# An antibody Fv against a Saccharomonospora zinc-finger protein

The surface covered by the binder combined helices, short strands and loops of a zinc-finger domain-containing protein from Saccharomonospora. Aromatic and aliphatic side chains lay there among charged groups and exposed backbone.

Target sequence: MQRYLWQQAEGRRHAYDTARNPSPRAGESFTALCGQTVAPAPEDMIAGLWLAPTCHACEFQLAARVGWSRSELHRLRISQEGSTA

Starting Fv: VH: QVQLQESGPGLVKPSETLSLTCTVSGGYVLRFSYAWGWIRQPPGKGLEWIGSIYPIGSTNYNPSLKSRVTISVDTSKNQFSLKMNSMTAADTAVYYCARGPLHPSRETGLYQSQVLQYWGQGTLVTVSS VL: QSALTQPPSVSGAPGQRVAISCTGSSANIGDGNFVHWYQQLPRTAPKLLIYGNSNRPSGVPDRFSGSQSGTSASLVITGLQPEDEADYFCQSYDNSSNTVVFGTGTKVTVL

A model of the two together, with the target as the first chain:
Amino acid sequence: MQRYLWQQAEGRRHAYDTARNPSPRAGESFTALCGQTVAPAPEDMIAGLWLAPTCHACEFQLAARVGWSRSELHRLRISQEGSTA
Amino acid sequence: QVQLQESGPGLVKPSETLSLTCTVSGGYVLRFSYAWGWIRQPPGKGLEWIGSIYPIGSTNYNPSLKSRVTISVDTSKNQFSLKMNSMTAADTAVYYCARGPLHPSRETGLYQSQVLQYWGQGTLVTVSS
Amino acid sequence: QSALTQPPSVSGAPGQRVAISCTGSSANIGDGNFVHWYQQLPRTAPKLLIYGNSNRPSGVPDRFSGSQSGTSASLVITGLQPEDEADYFCQSYDNSSNTVVFGTGTKVTVL
């Protein structure tokens, strides 16, 4: 099992630590790497339907935890994308 | 917004190696939640997936092309690349780069939904002597 | 070796309904893998039209719909418009070859 996985919830794709929550389920809150507590809706459990923007804070935290260089983290920070109305 | 642009030679001689790059703008090429792919289309014909590269650098290639294809990432230039050896006339095609969201799988982590959301414009590569 | 089979062409008059089949096997569509559809206007890159069997991205008109059953999928265009004249490709994942597979392509002609 991978240590960090993604889950779509509340309009974003969030990363989480499987050691803390091994399997988020619909309607169950989990704490994302960004620190937010979010809950997937039933439609968020259909993995092939994930076109929601990536939570940038989650991605940054994941990159930091897996040891990206300072320069890579800087580039990730300044290249933020995926805003939705 | 994120944009993808292919670049490379329009003409390659038989038996030589094709090298193409896809330049990413409005975003970063190292993204954990996305995969990057190369697709080609011979003139007037259908789409053929060449391969994809995933966040930790793992790759998945079309078995019919695998022995002569390499996909790689250059983070300093915000690019990913296709290298294809031993080109023949049958490899003449428009080559596209693309990005799609990574689909998690509890067992493999990944690859079951490889929807291709953003595409480059495409670049024609002709293999001719 | 595994392509998804589509009719080479379909046609209809403006306002009519056309359907495009996408036939796979037990190793791809029949193994529960999603089907995606792309529209390719002349001399342009493909554009995502339907994803996850039946979902429309923002900006795709509701006259486009998709469905999946068994080893096959279908794209339906209702209220056919002249601008719908294009090539359409389905796409899935083949578990036996670990390959992204596209359909053979269908040219839609508006009469």

All structures and effects described here were computed, and none was confirmed by experiment. Binder residues are marked HC (heavy chain) or LC (light chain), and unmarked residues are the target's. Numbering runs sequentially along each chain and follows no antibody scheme. Each variant was compared with the parent sequence, meaning the best design up to that point.

## The first heavy-chain loop

HC L30R and HC S33G were made together in the starting Fv, which could not be placed reliably on the target and so had no contacts to describe. The modelled interface improved greatly, and both substitutions were kept. HC Arg30 lay against Trp68 and formed a salt bridge with Glu72, while the backbone of HC Gly33 hydrogen-bonded to Arg13. Arginine probably suited a spot where an aromatic ring adjoined an acid, and glycine may have let the backbone approach more closely, but their contributions could not be separated.

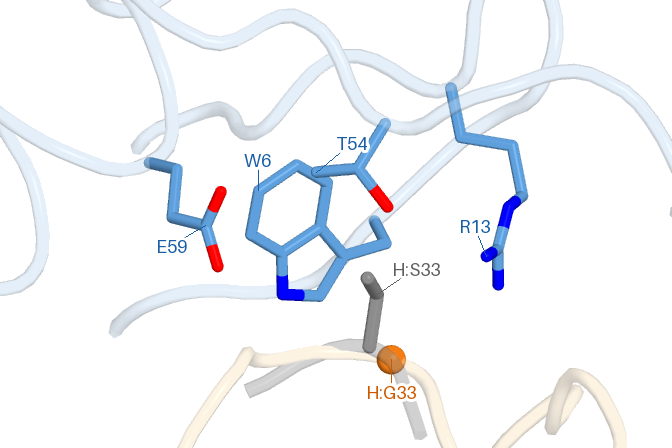
HC S33G, with the old residue in gray, the new one in orange, and the target's Trp6, Arg13, Thr54 and Glu59 in blue. The close-ups each come from a single predicted structure, whose polar contacts are dashed; only those that persist from model to model count as bonds in the text.

HC R31S replaced an arginine that rested against Glu59 and Glu81 and formed salt bridges with both. Predicted binding was stronger, and the serine entered the parent sequence. HC Ser31 hydrogen-bonded to Glu59. In addition, HC Tyr34 gained packing against Thr54 and a hydrogen bond to its backbone, and HC His103 reached Gly48. The smaller side chain may have let the loops settle in a way that outweighed the lost charge pairs.

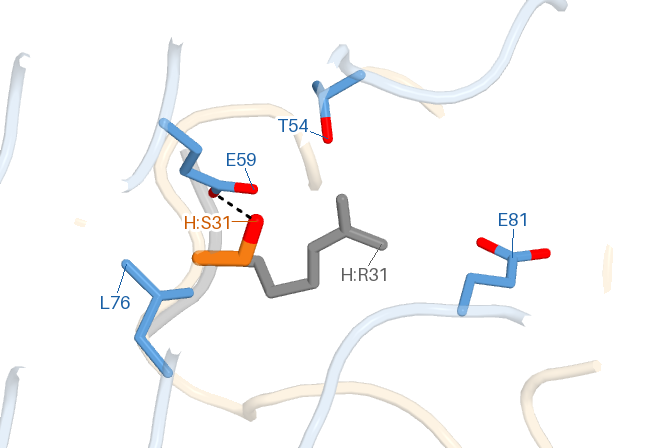
HC R31S beside the target's Thr54, Glu59, Leu76 and Glu81.

HC Y28F and HC F32K altered two aromatic residues. HC Tyr28 had lain against Trp68, Arg75 and Leu76, its backbone hydrogen-bonded to Ser79. HC Phe32 had nestled among Trp6, Leu62, Ala63 and Trp68, its backbone bonded to Glu59. The predicted effect was strongly negative, and the variant was discarded. No dependable arrangement of the complex remained. Placing a charged lysine in a hydrophobic pocket seemed the likelier cause, although loss of the tyrosine hydroxyl was not tested alone.

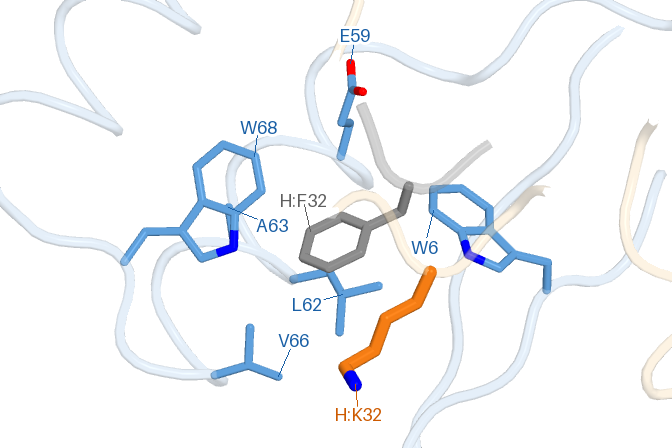
HC F32K among the target's Trp6, Leu62, Ala63, Val66 and Trp68.

## The first and third heavy-chain loops

HC Q114S shortened a third-loop glutamine that had no lasting contact with the target. The modelled interaction was essentially unchanged, and the parent sequence stood. Serine found no partner either, which suggested that the position lay outside the working interface.

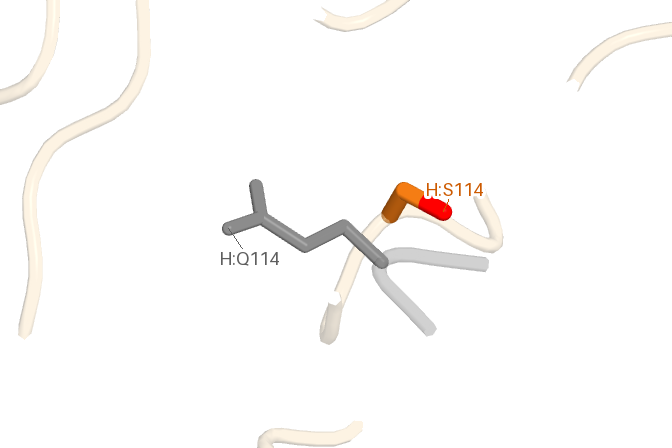
HC Q114S, with no target residue near enough to be drawn.

Another variant combined HC R30P with HC Y34T. The arginine had engaged Trp68 and Glu72, while the tyrosine had leaned on Arg13 and Thr54 and hydrogen-bonded to the Thr54 backbone. The modelled interface deteriorated sharply, so neither substitution was retained. The Fv no longer had a well-defined position. Proline cannot form a salt bridge and restricts the backbone, and threonine lacks the reach of tyrosine, so either could have been responsible.

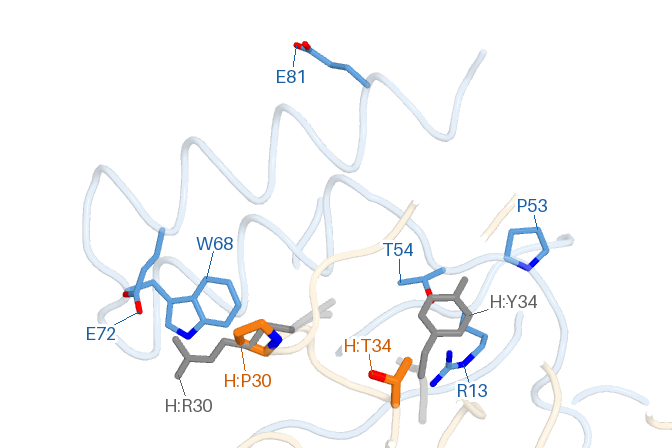
HC Y34T and HC R30P with the target's Arg13, Thr54, Trp68 and Glu72.

HC F32Y added a hydroxyl to the ring held by Trp6, Leu62, Ala63 and Trp68, and HC Y118R replaced a residue with no stable contact. Predicted binding stayed about level, and the pair was not adopted. HC Tyr32 touched Leu62, Val66 and Trp68 and hydrogen-bonded to Trp68, while HC Gln117 gained a hydrogen bond to the Leu51 backbone. The pocket apparently tolerated a neutral polar group, with new contacts perhaps offsetting those lost at Trp6, Glu59 and Ala63.

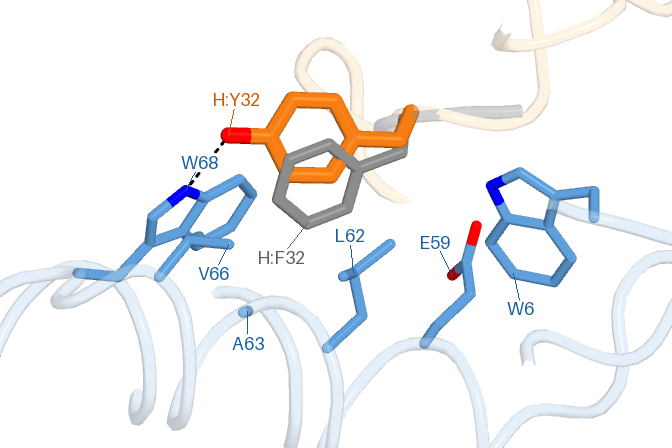
HC F32Y among the target's Trp6, Glu59, Leu62, Ala63, Val66 and Trp68.

HC Y28Q exchanged the ring that covered Trp68, Arg75 and Leu76 for an amide. It came with HC S113V, at a serine hydrogen-bonded to the Gly48 backbone. The modelled interaction became much weaker, and the variant was dropped. HC Gln28 kept only Leu76, HC Val113 made no persistent contact, and HC His103 drew away from Gly48. Loss of the broad aromatic surface, the serine hydroxyl or both probably accounted for the decline.

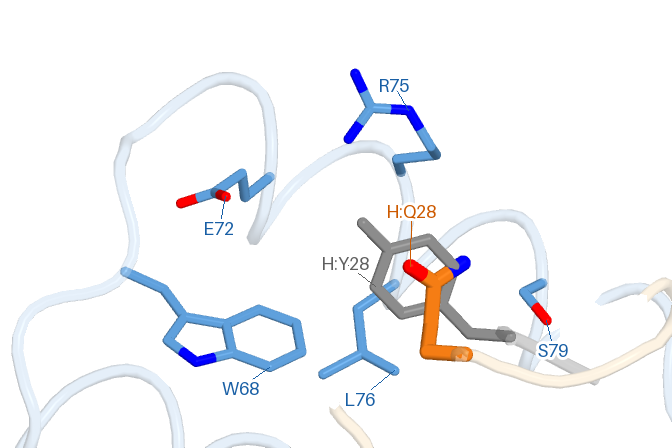
HC Y28Q near the target's Trp68, Arg75, Leu76 and Ser79.

## The target loop from Ile46 to Leu51 and its surroundings

HC Y28S, HC H103E and HC Q117E were introduced together. HC Tyr28 had held its place on Trp68, Arg75 and Leu76, and HC Gln117 had grazed Leu51. HC His103 had sat against Ala47, Gly48 and Trp50, hydrogen-bonding to the Trp50 backbone. Predicted binding was far weaker, leaving the parent sequence in place. No trustworthy complex emerged. Removing two rings and bringing acids toward a largely nonpolar loop were both plausible causes.

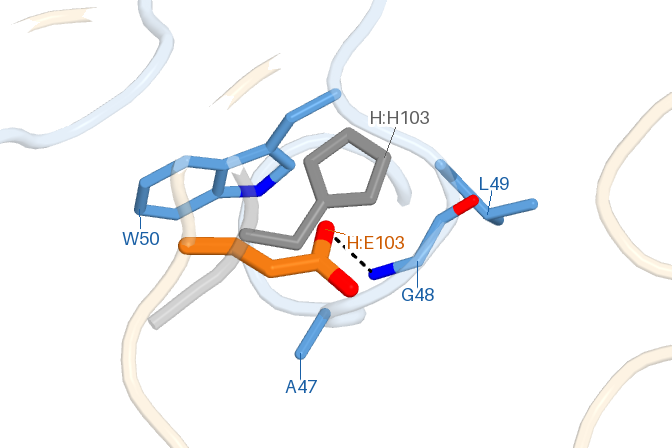
HC H103E beside the target's Ala47, Gly48, Leu49 and Trp50.

In the second light-chain loop, LC G52K put a long, charged side chain where glycine had only brushed Leu49. This single substitution had a large negative predicted effect and was rejected. The Fv could no longer be positioned with confidence, possibly because lysine had too little room, or no charge partner, beside the hydrophobic loop.

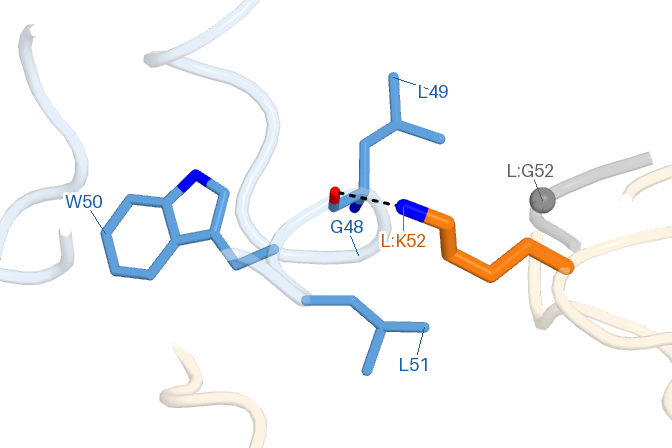
LC G52K facing the target's Gly48, Leu49, Trp50 and Leu51.

HC I56E changed a second-loop residue with no regular target partner, and HC L102V shortened one whose backbone hydrogen-bonded to Arg13. The modelled interaction got stronger, and both were carried forward. HC Glu56 remained unengaged and HC Val102 preserved the backbone bond, so the local contacts did not explain the gain. Elsewhere, framework residue HC Thr75 acquired a hydrogen bond to Arg75, and HC Arg106 gained contact with Leu5 and a hydrogen bond to the Pro22 backbone, while HC His103 left Gly48. A small shift in how the Fv sat may have been responsible.

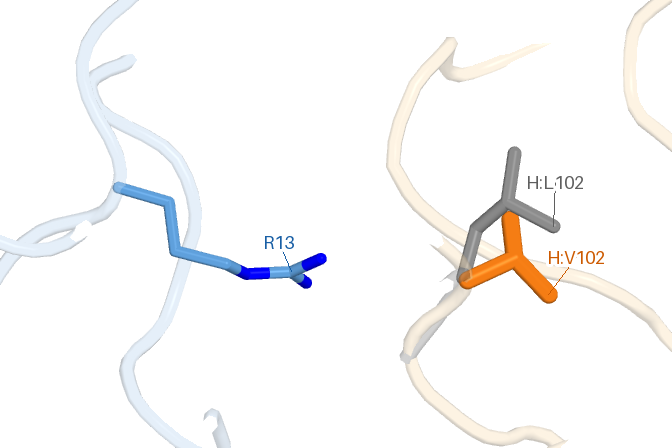
HC L102V next to the target's Arg13.

HC P104V, HC G109V and LC G52H affected the margins of the interface. The proline had made no consistent contact, while HC Gly109 had skimmed Gln2 and LC Gly52 had skimmed Leu49. The modelled interface deteriorated markedly, and none was kept. HC Val104 lightly met Gln2 and Trp6, and HC Val109 had no steady partner. LC His52 pressed against Gly48 and Leu49, and LC Tyr51 gained a hydrogen bond to the Leu49 backbone. However, LC Phe34 lost Ile46 and Gly48, and HC Arg106 lost its hydrogen bond to Tyr16. As with lysine, bulk at LC position 52 may have disturbed the fit, although the heavy-chain changes could also have reshaped their loop.

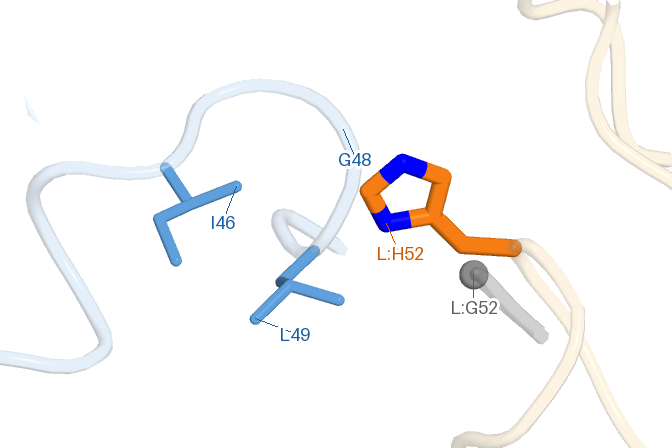
LC G52H with the target's Ile46, Gly48 and Leu49.

## The pocket lined by Leu62, Ala63 and Trp68

HC F32L replaced the ring lodged among Trp6, Leu62, Ala63 and Trp68. It was accompanied by HC L110S and LC T99S, both at positions without sustained contact. The predicted effect was positive, and all three joined the parent sequence. HC Leu32 gave up Trp6 but retained the other pocket contacts and the backbone hydrogen bond to Glu59, while neither serine engaged the target. The pocket thus appeared to accept an aliphatic side chain, but the contacts did not reveal which substitution produced the gain.

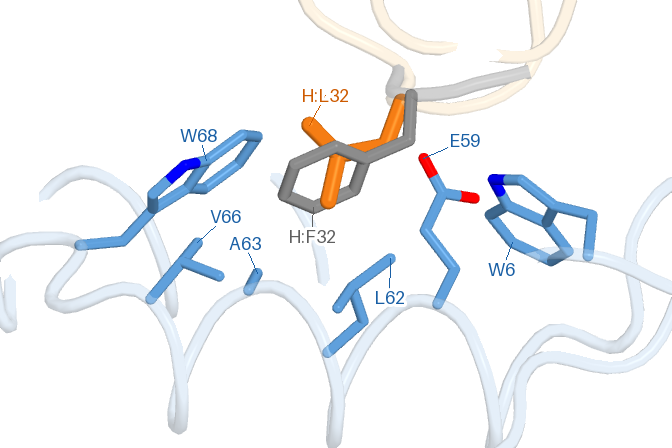
HC F32L among the target's Trp6, Glu59, Leu62, Ala63 and Trp68.

HC S31P removed the serine bonded to Glu59, while HC L32F restored phenylalanine where leucine had met Leu62, Ala63 and Trp68. Much weaker predicted binding followed, and the variant was set aside. HC Pro31 touched Leu62 and Trp68, and HC Phe32 spread to Trp6, Glu59 and Leu76. HC Glu56 also reached Gln2, and HC Pro101 reached Trp50. Yet the hydrogen bonds to Glu59 disappeared, HC Tyr28 lost Arg75 and its bond to Ser79, and the salt bridge from HC Arg30 to Glu72 broke. Because earlier parent sequences had accommodated phenylalanine, distortion of the loop by proline was the more probable cause.

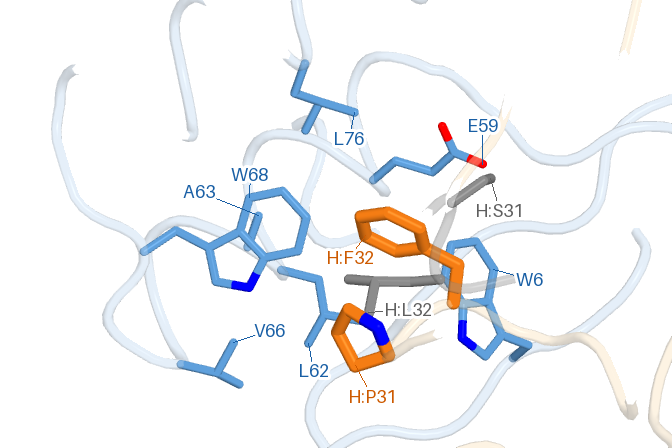
HC L32F and HC S31P with the target's Trp6, Glu59, Leu62, Trp68 and Leu76.

## The site between Trp6 and Trp50

HC H103Y enlarged the ring that lay against Trp6, Ala47 and Trp50. The modelled interaction weakened greatly, and histidine was retained. HC Tyr103 still met Ala47 and Trp50 but touched Gly48 in place of Trp6. Histidine had once had those same neighbors, so the exchange alone was an incomplete explanation. Its compact size or its ring nitrogens may have suited the site better.

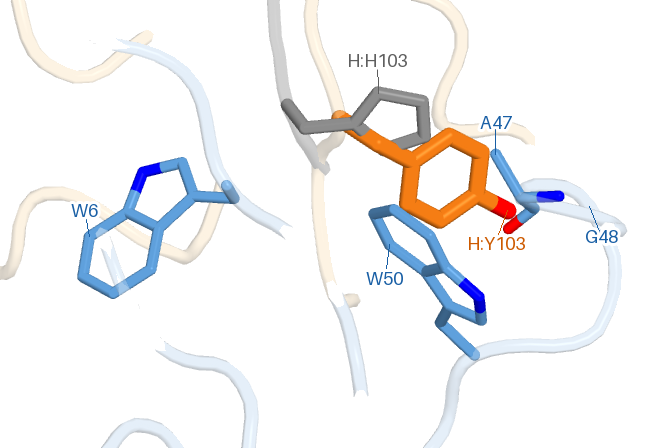
HC H103Y with the target's Trp6, Ala47, Gly48 and Trp50.

HC H103Y was also paired with HC Q114S, again replacing the histidine on Trp6, Ala47 and Trp50, along with a glutamine that had no firm contact. The predicted effect was strongly negative, and the parent sequence was kept. Tyrosine made the same contacts as before, and LC Phe34 lost Ile46. The earlier single substitutions pointed to tyrosine as the cause, with serine offering no rescue.

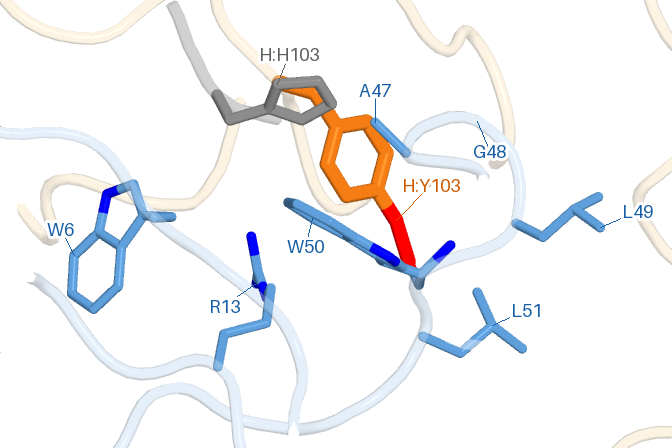
HC H103Y amid the target's Trp6, Arg13, Ala47, Gly48, Trp50 and Leu51.

## The interface as a whole

The best design carried HC L30R, R31S, F32L, S33G, I56E, L102V and L110S, together with LC T99S. Its complex was modelled with confidence, and its predicted binding was far stronger than that of the starting Fv.

Final Fv: VH: QVQLQESGPGLVKPSETLSLTCTVSGGYVRSLGYAWGWIRQPPGKGLEWIGSIYPEGSTNYNPSLKSRVTISVDTSKNQFSLKMNSMTAADTAVYYCARGPVHPSRETGSYQSQVLQYWGQGTLVTVSS VL: QSALTQPPSVSGAPGQRVAISCTGSSANIGDGNFVHWYQQLPRTAPKLLIYGNSNRPSGVPDRFSGSQSGTSASLVITGLQPEDEADYFCQSYDNSSNSVVFGTGTKVTVL

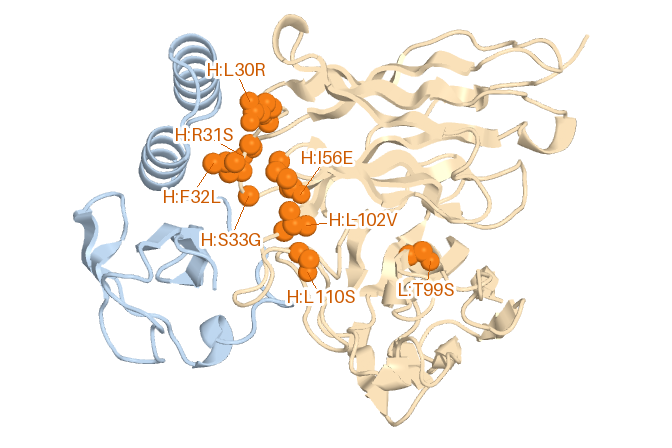
The whole final complex, with the target in pale blue, the binder in pale orange and side chains that differ from the start as orange spheres.

The predictions favored a first heavy-chain loop that combined packing around Trp68 with polar anchors. That meant a broad aromatic ring at HC 28, arginine at HC 30 to pair with Glu72, and a small hydrogen-bonding residue at HC 31 for Glu59. HC 32 called for an uncharged, hydrophobic side chain, with leucine, phenylalanine and tyrosine all accommodated. HC Gly33 and HC Tyr34 engaged Arg13.

In the third heavy-chain loop, the favored design bonded to Arg13 through the backbone of HC Val102, kept histidine at HC 103 between Trp6 and Trp50, and extended HC Arg106 to the target's amino terminus, Tyr16 and Pro22. LC Phe34 and LC Tyr51 covered the loop from Ile46 to Leu51, with glycine preferred at LC 52.

The predictions weighed against tyrosine at HC 103 and bulk at LC 52. On the less direct evidence of combined substitutions, they also disfavored proline at HC 30 or 31, a charge at HC 32 or an acid at HC 103, and loss of the ring at HC 28 or 34. Added packing was not favored where it came at the expense of established hydrogen bonds and salt bridges.